# Reading nanobody mutants against a C2 domain-containing protein

The target is a C2 domain-containing protein from Bilateria.

Target sequence: MGDICFSLRYVPTTGKLTVNILEAKNLKKMDVGGLSDPYVKLSLMLGGKRIKKKKTTIKKCTLNPYYNESFAFEIPFEHIQKVTLIVTVVDYDRIGTSEAIGRVVLGCSAQGAGLRHWSDMLANPRRPIAQWHTLQEMPEKG

Starting nanobody, numbered sequentially along its chain: QVQLVESGGGLVQAGGSLRLSCAASGSIASFNFLGWYRQAPGKQRELVAAILLLGAIDYADSVKGRFTLSRDNAKNTVYLQMNSLKPEDTAVYYCNVQNSGSYWGQGTQVTVSS

Backbone model:
């Protein structure tokens, strides 16, 4: 499905979480008629509810988009262990329905690379920690 | 289910030192996040020092170099050593520990005279 690189930085005393979406590569081609127009959606979840959403610009006709776009969230120290950050790569479709290519889930309740990246962020306060992630399939509704 | 009792506050002259203690009713070894907050009259509560995941420690810029956060898991106690105190450090200081829940003490007053 492709890979995405982004950095995470958290400043506990201000509650500032900074996510810098750097680039993605080898994105899955979603249809036969053309290349993807990818953008990245950031969804901050608390208690199963999306409390903030942000998104990058759309990069046209590419499977290897470069963004270098930063986003700030205000997450107090008392909530940082309870939030989940979902990073989704979406293929924009101006005529039909845009489709998700894949996602990465980050947080203390995540698994694998998502947990590790979140943990590294928390272990290195105030320092941006960049990592590549392999995009995962979107979950089925339960 | 964890009760926290702060102690060590009081009145001190500028340039002086105090050590705050936060004694927990149970083990603190399982808490990933431990912190000291302070709230001055008319101001919002602010985090001044924190122990984060894997034991990383961070300080507010206003207290760096003057305050030292530590823990003693055997005594289930978190300490805040406050040196070179300034009048602007005057506040009620609160201990907070976190796991799946968040637990707060009642606070201890610190007053720094000029």
């Amino acid at each position: 499905m492709g890979d995405i690189c982004f950095s995470l930085r958290y400043v506990p005393t201000t509650g500032k979480l900074t996510v810098n979406i750097l680039e993605a590569k080898n994105l899955k081609k979603m249809d036969v008629g053309g290349l993807s127009d990818p953008y990245v959606k950031l969804s901050l979840m608390l208690g199963g509810k999306r409390i903030k959403k942000k998104k990058t610009t759309i990069k046209k006709c590419t499977l290897n988009p470069y963004y270098n776009e930063s986003f700030a969230f205000e997450i107090p120290f008392e909530h940082i262990q309870k939030v989940t950050l979902i990073v989704t790569v979406v293929d924009y479709d101006r005529i039909g329905t845009s489709e998700a290519i894949g996602r990465v889930v980050l947080g203390c309740s995540a698994q694998g690379a998502g947990l590790r990246h979140w943990s590294d962020m928390l272990a290195n306060p105030r320092r941006p920690i960049a990592q590549w992630h392999t995009l995962q399939e979107m979950p089925e509704k339960g | 289910q964890v009760q926290l009792v702060e102690s060590g506050g009081g009145l001190v002259q500028a340039g002086g030192s105090l050590r705050l203690s936060c004694a927990a009713s149970g083990s603190i070894a399982s808490f990933n996040f431990l912190g000291w907050y302070r709230q001055a009259p008319g101001k919002q509560r602010e985090l001044v020092a924190a122990i984060l995941l894997l034991g990383a420690i961070d300080y507010a810029d206003s207290v760096k170099g003057r305050f030292t956060l530590s823990r003693d898991n055997a005594k289930n106690t978190v300490y805040l050593q406050m040196n070179s105190l300034k009048p602007e450090d005057t506040a009620v200081y609160y201990c907070n520990v976190q796991n799946s829940g968040s637990y707060w003490g009642q606070g201890t007053q610190v007053t720094v005279s000029s």

All structures and binding effects here are computer predictions, not measurements.

## 1. I57T

Is I57T something I'd regret ordering, binding-wise?

Prediction: No, it improves binding on the starting design. In CDR2, I57 has no stable contact with the target. The smaller, polar threonine grazes target P125, while binder A60 loses its contact with target T13. These small shifts do not clearly explain the gain. This mutant becomes the running best.

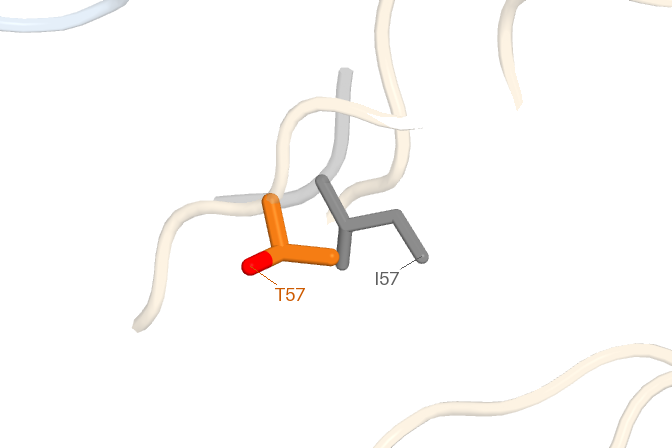
I57T, with the old side chain gray and the new one orange; target residues, blue in these close-ups, are too distant to appear here. Dashes in these pictures mark polar contacts in a single prediction; some don't hold up in repeat predictions, and the text doesn't count them.

## 2. L53A+Y59D

Does L53A+Y59D push the nanobody's affinity up or down?

Prediction: Far down, and the model finds no reliable pose. Both positions are in CDR2. L53 rests against the target's helical S119, L122 and A123, and Y59 makes a backbone hydrogen bond to target R126. Alanine gives up nonpolar surface and aspartate adds charge, so either could be responsible. The running best stays.

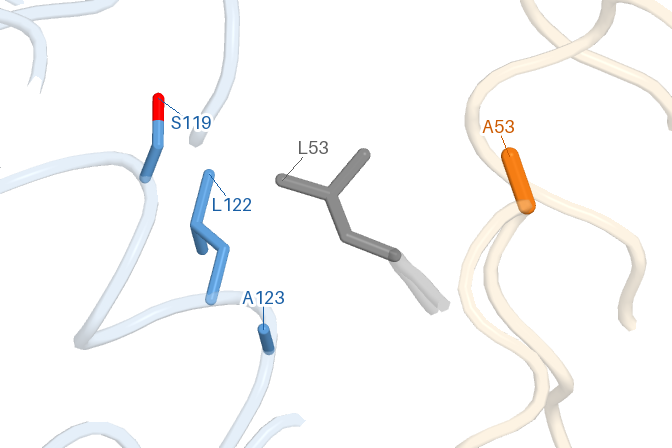
L53A laid onto the earlier pose, beside target S119, L122 and A123.

## 3. L34D+I51A

For binding to the target, is L34D+I51A an upgrade or a downgrade?

Prediction: A large downgrade, with no dependable pose. L34 in CDR1 and I51 in CDR2 only brush target F77. Such positions often face a nanobody's core, so adding a charge and removing bulk may disturb the support for the loops. Neither replacement is kept.

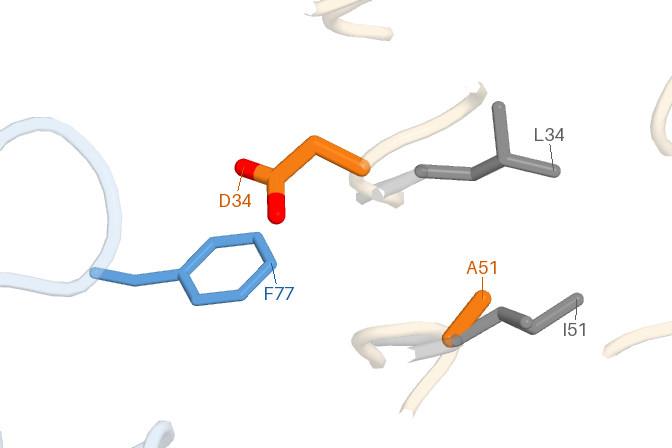
L34D+I51A laid onto the earlier pose, near target F77.

## 4. S102D

Does S102D strengthen or weaken the complex?

Prediction: It weakens it greatly, leaving the pose uncertain. S102 in CDR3 has no lasting target contact, so lost contacts do not explain this. One possibility is repulsion between the new aspartate and nearby target E78. Serine stays.

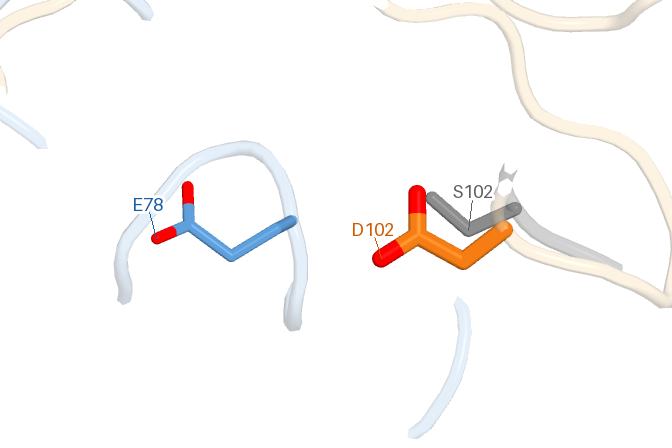
S102D laid onto the earlier pose, near target E78.

## 5. D58S

Would I regret ordering D58S as a binder?

Prediction: Probably; binding gets much worse and no clear pose emerges. In the running best, D58 of CDR2 lies against target P12, T13 and R126. It hydrogen-bonds to T13, including its backbone, and forms a salt bridge with R126. Serine is polar but shorter and uncharged, which suggests that polarity alone is not enough. Aspartate stays.

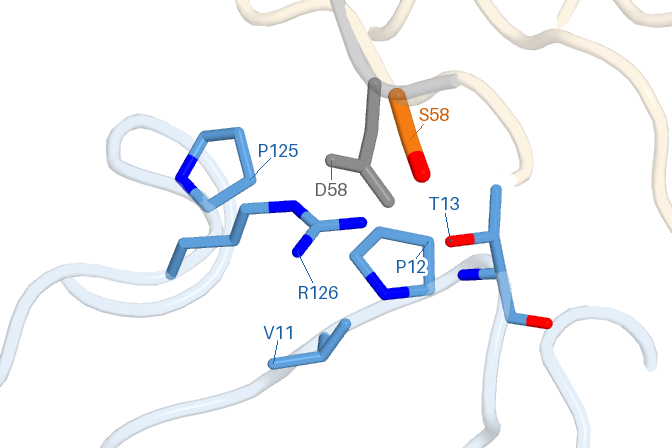
D58S laid onto the earlier pose, with target V11, P12, T13, P125 and R126.

## 6. A56E+D58I

Which way would you say A56E+D58I moves affinity?

Prediction: Sharply down, without a credible pose. In CDR2, the small A56 sits against target A123 and P125, where a long, charged glutamate may fit poorly. Isoleucine at 58 also cannot supply the salt bridge to target R126. The effects cannot be separated, and both replacements are dropped.

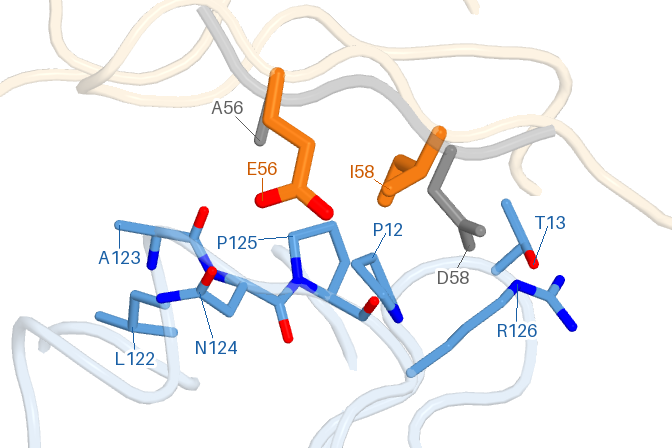
A56E+D58I laid onto the earlier pose, with target P12, T13 and L122 through R126.

## 7. F33I+A56L

Is F33I+A56L an upgrade or a downgrade for binding?

Prediction: A large downgrade, with the pose unresolved. F33 in CDR1 presses its ring against target F77, Q81 and L122. Isoleucine lacks that flat face, while leucine at 56 may crowd target A123 and P125. Both replacements are hydrophobic, so shape is the likelier problem. The running best is unchanged.

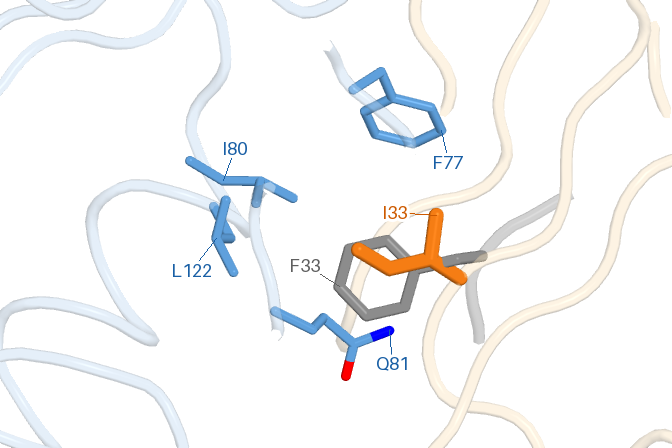
F33I, with target F77, I80, Q81 and L122.

## 8. D58L

Does D58L make the complex stronger or weaker?

Prediction: Much weaker, and the model cannot place the nanobody reliably. Leucine roughly matches aspartate's shape but cannot form its hydrogen bonds to target T13 or its salt bridge to target R126. Together with the serine and isoleucine mutants, this suggests that the carboxylate matters. D58 is retained.

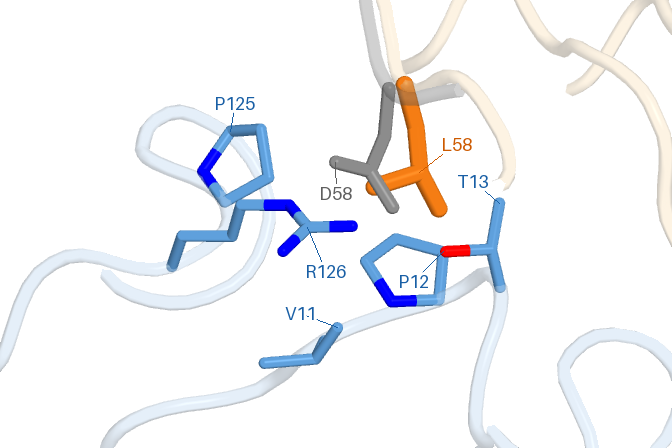
D58L laid onto the earlier pose, with target V11, P12, T13, P125 and R126.

## 9. F33V+L53G

For binding, is F33V+L53G an order I'd regret?

Prediction: Probably; binding gets far worse, with no trustworthy pose. Binder F33 and L53 both touch target L122, and between them also cover target F77, Q81, S119 and A123. Shrinking both plausibly leaves this helical surface poorly covered, though their shares of the loss are unknown. Neither replacement is kept.

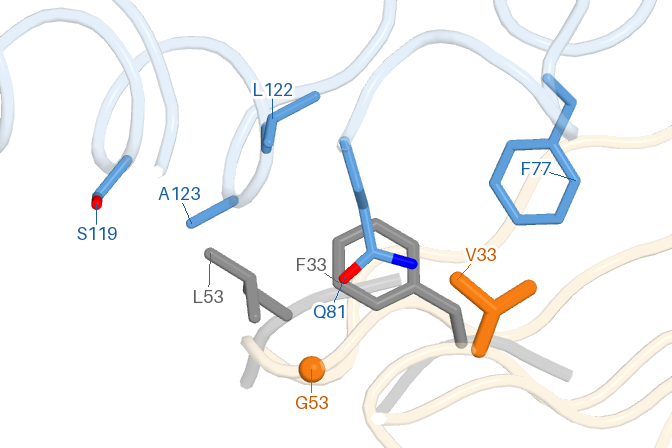
F33V+L53G laid onto the earlier pose, with target F77, Q81, S119, L122 and A123.

## 10. I51L+Y59Q

In your opinion, does I51L+Y59Q raise or lower affinity?

Prediction: It lowers it. Both CDR2 positions keep their contacts: L51 still brushes target F77, and Q59 retains the backbone hydrogen bond to target R126. Elsewhere, binder A60 regains target T13, but binder L53 loses target A123 and binder D58 loses a hydrogen bond to T13. The pair may shift the loop's seating. The running best stands.

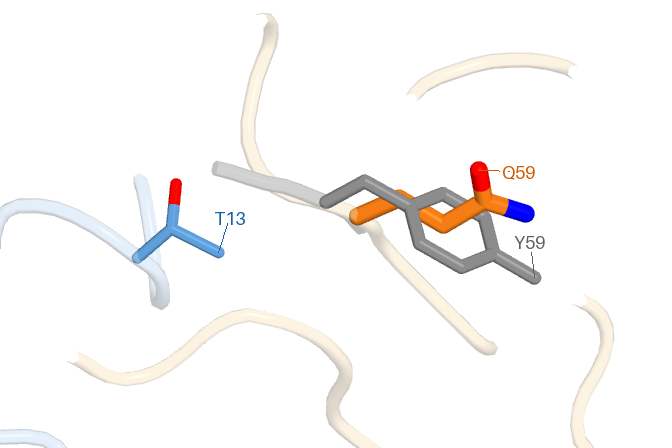
Y59Q, near target T13.

## 11. L54A+T57L

As a binder, is L54A+T57L a step up or a step down?

Prediction: A long step down, with no settled pose. In CDR2, L54 contacts target A123, which alanine may be too short to reach. Leucine at 57 restores hydrophobic bulk where threonine skims target P125 and is favored over isoleucine. Either could hurt, and both are discarded.

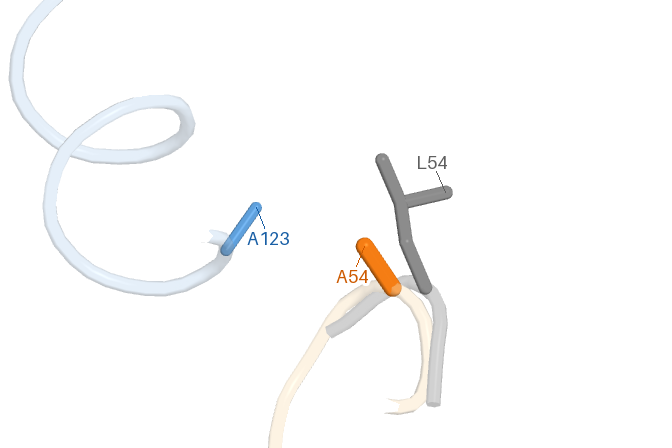
L54A laid onto the earlier pose, beside target A123.

## 12. F33Y+A50M

Does F33Y+A50M strengthen or weaken the hold on the target?

Prediction: It weakens it severely, and no convincing pose remains. Binder F33 and CDR2's A50 both lie against target F77. Tyrosine adds a hydroxyl and methionine a much longer chain, so the pair may overfill the space around that ring. F33 and A50 stay.

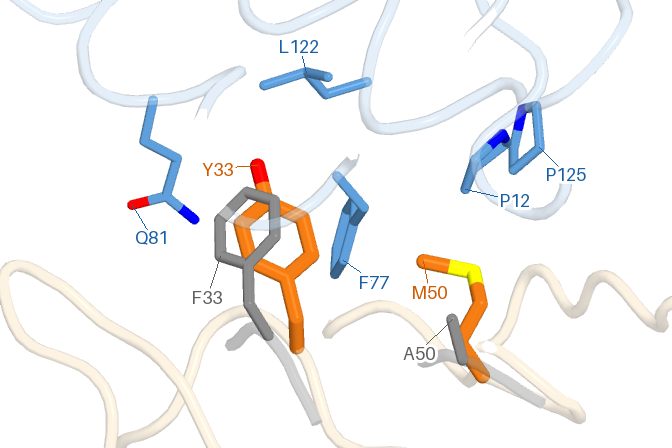
F33Y+A50M, with target P12, F77, Q81, L122 and P125.

## 13. Y59G

Would ordering Y59G be a cause for regret, binding-wise?

Prediction: Probably; binding gets much worse and the pose becomes uncertain. Y59 bonds to target R126 through its backbone, which glycine also has, so the contacts alone do not explain the loss. The side chain may help hold CDR2 in shape, whereas glycine adds flexibility. Tyrosine stays.

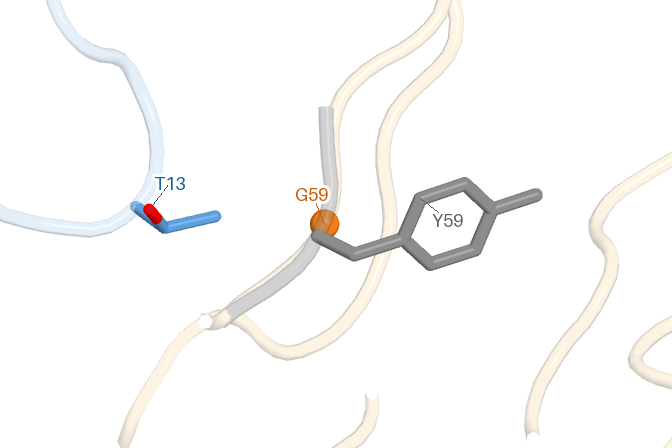
Y59G, near target T13.

## 14. L53F

Would you expect L53F to push affinity up or down?

Prediction: Far down. The new CDR2 phenylalanine still meets target S119 and L122 but loses target A123, while binder A60 regains target T13. Since the mutants with alanine or glycine here also fare badly, albeit alongside other replacements, leucine's size and shape seem well matched to this helix. L53 is retained.

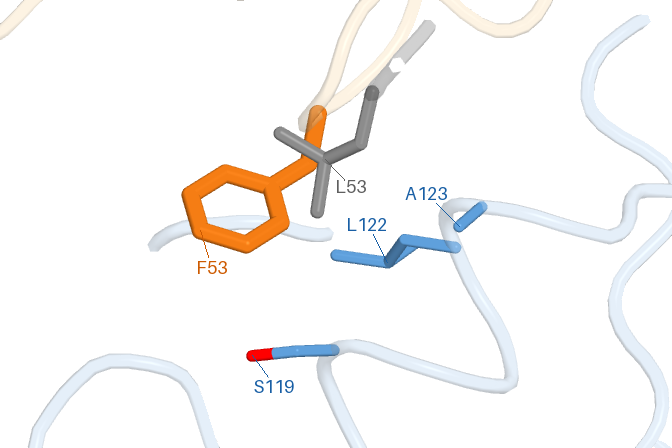
L53F, with target S119, L122 and A123.

## 15. L52F+Y59F

For binding, does L52F+Y59F count as an upgrade or a downgrade?

Prediction: A large downgrade, lacking a reliable pose. L52 in CDR2 nestles among target P12, F77, L122 and P125, where a rigid ring may not fit. Y59F removes only a hydroxyl, but its effect is not isolated. The running best still carries only I57T.

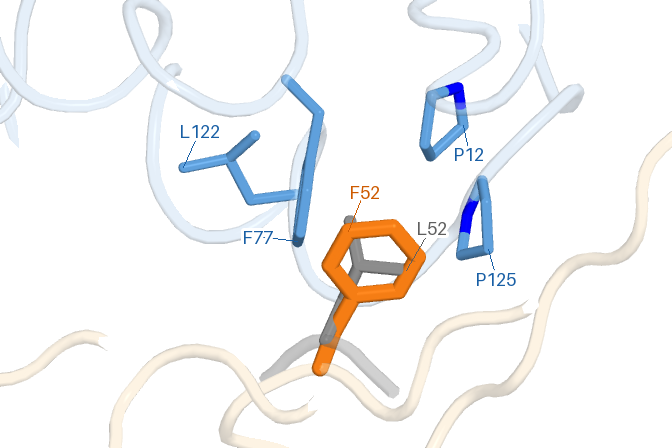
L52F laid onto the earlier pose, among target P12, F77, L122 and P125.

## 16. I28L+L34F

Is the complex strengthened or weakened by I28L+L34F?

Prediction: Strengthened. Both positions are in CDR1. Position 28 has no stable target contact before or after, and F34 grazes target F77 just as leucine does. Binder A60 regains target T13, but that also happens in poorer mutants, so it is a weak explanation. Better packing within the nanobody is possible. Both replacements join I57T in the running best.

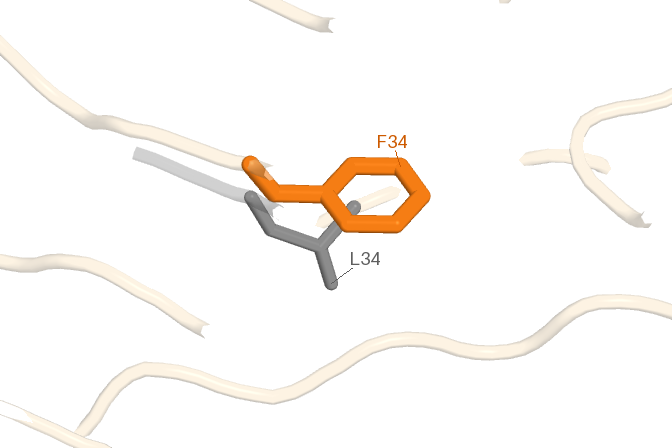
L34F, with no target residue near enough to be drawn.

## 17. S30G+G101P

Is S30G+G101P something I'd regret ordering as a binder?

Prediction: No, it improves binding. Neither position 30 in CDR1 nor 101 in CDR3 holds a target contact before or after, but binder Q98 in CDR3 now lies against target F77. Glycine allows more backbone shapes and proline fewer, so the pair may reposition the loops, though neither can be credited alone. Both are carried forward.

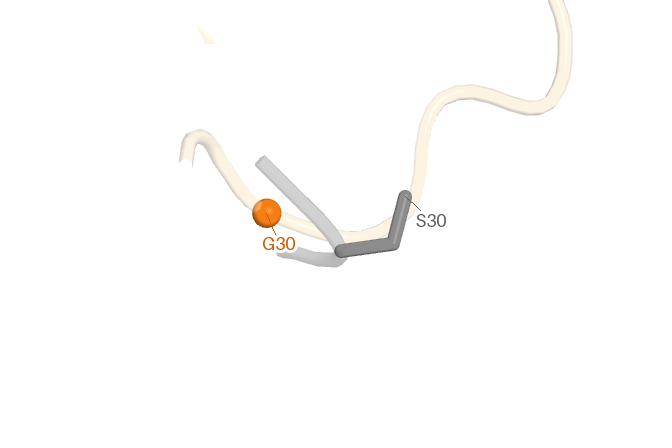
S30G, with the old binder laid onto the new pose and no target residue near enough to be drawn.

## The best design and what the target favors

The best design carries I28L+S30G+L34F+I57T+G101P. It is predicted to bind far better than the start, with moderate confidence in the modelled interface.

Final sequence: QVQLVESGGGLVQAGGSLRLSCAASGSLAGFNFFGWYRQAPGKQRELVAAILLLGATDYADSVKGRFTLSRDNAKNTVYLQMNSLKPEDTAVYYCNVQNSPSYWGQGTQVTVSS

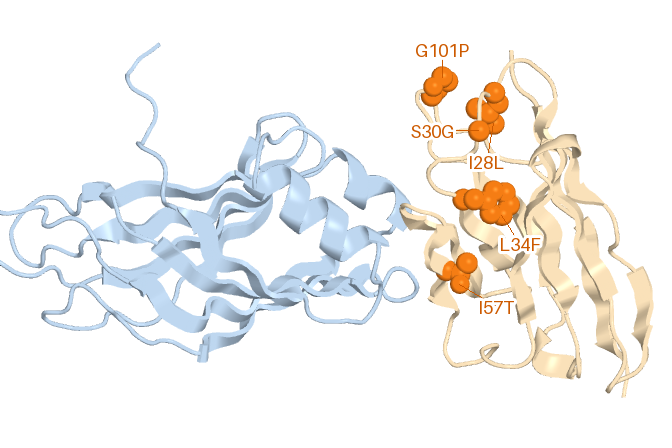
The final complex, with the target pale blue, the binder pale orange and the side chains that differ from the start as orange spheres.

The predictions favor closely fitted nonpolar side chains over the target's helices and neighboring prolines. Binder F33 covers target F77, I80, Q81 and L122, with L47, A50 and L52 also surrounding F77. Binder L53 and L54 meet the helix bearing target A123, and the small A56 sits against target A123 and P125. Leucine is favored over phenylalanine at 53, while the evidence for 33, 50, 52, 54 and 56 comes only from paired replacements.

The modelled polar contacts call for aspartate at binder 58, pairing with target T13 and R126. Binder D61 and the backbone of Y59 also engage R126. Binder Y37 hydrogen-bonds to target E78, and binder Q98 to target Q81 and the backbone of F77.

The predictions argue against removing the carboxylate at 58, resizing the central nonpolar side chains, or placing glycine at 59 or aspartate at 102. They favor keeping the main contact residues and adjusting loop positions that touch the target lightly or not at all, though such positions can be sensitive too.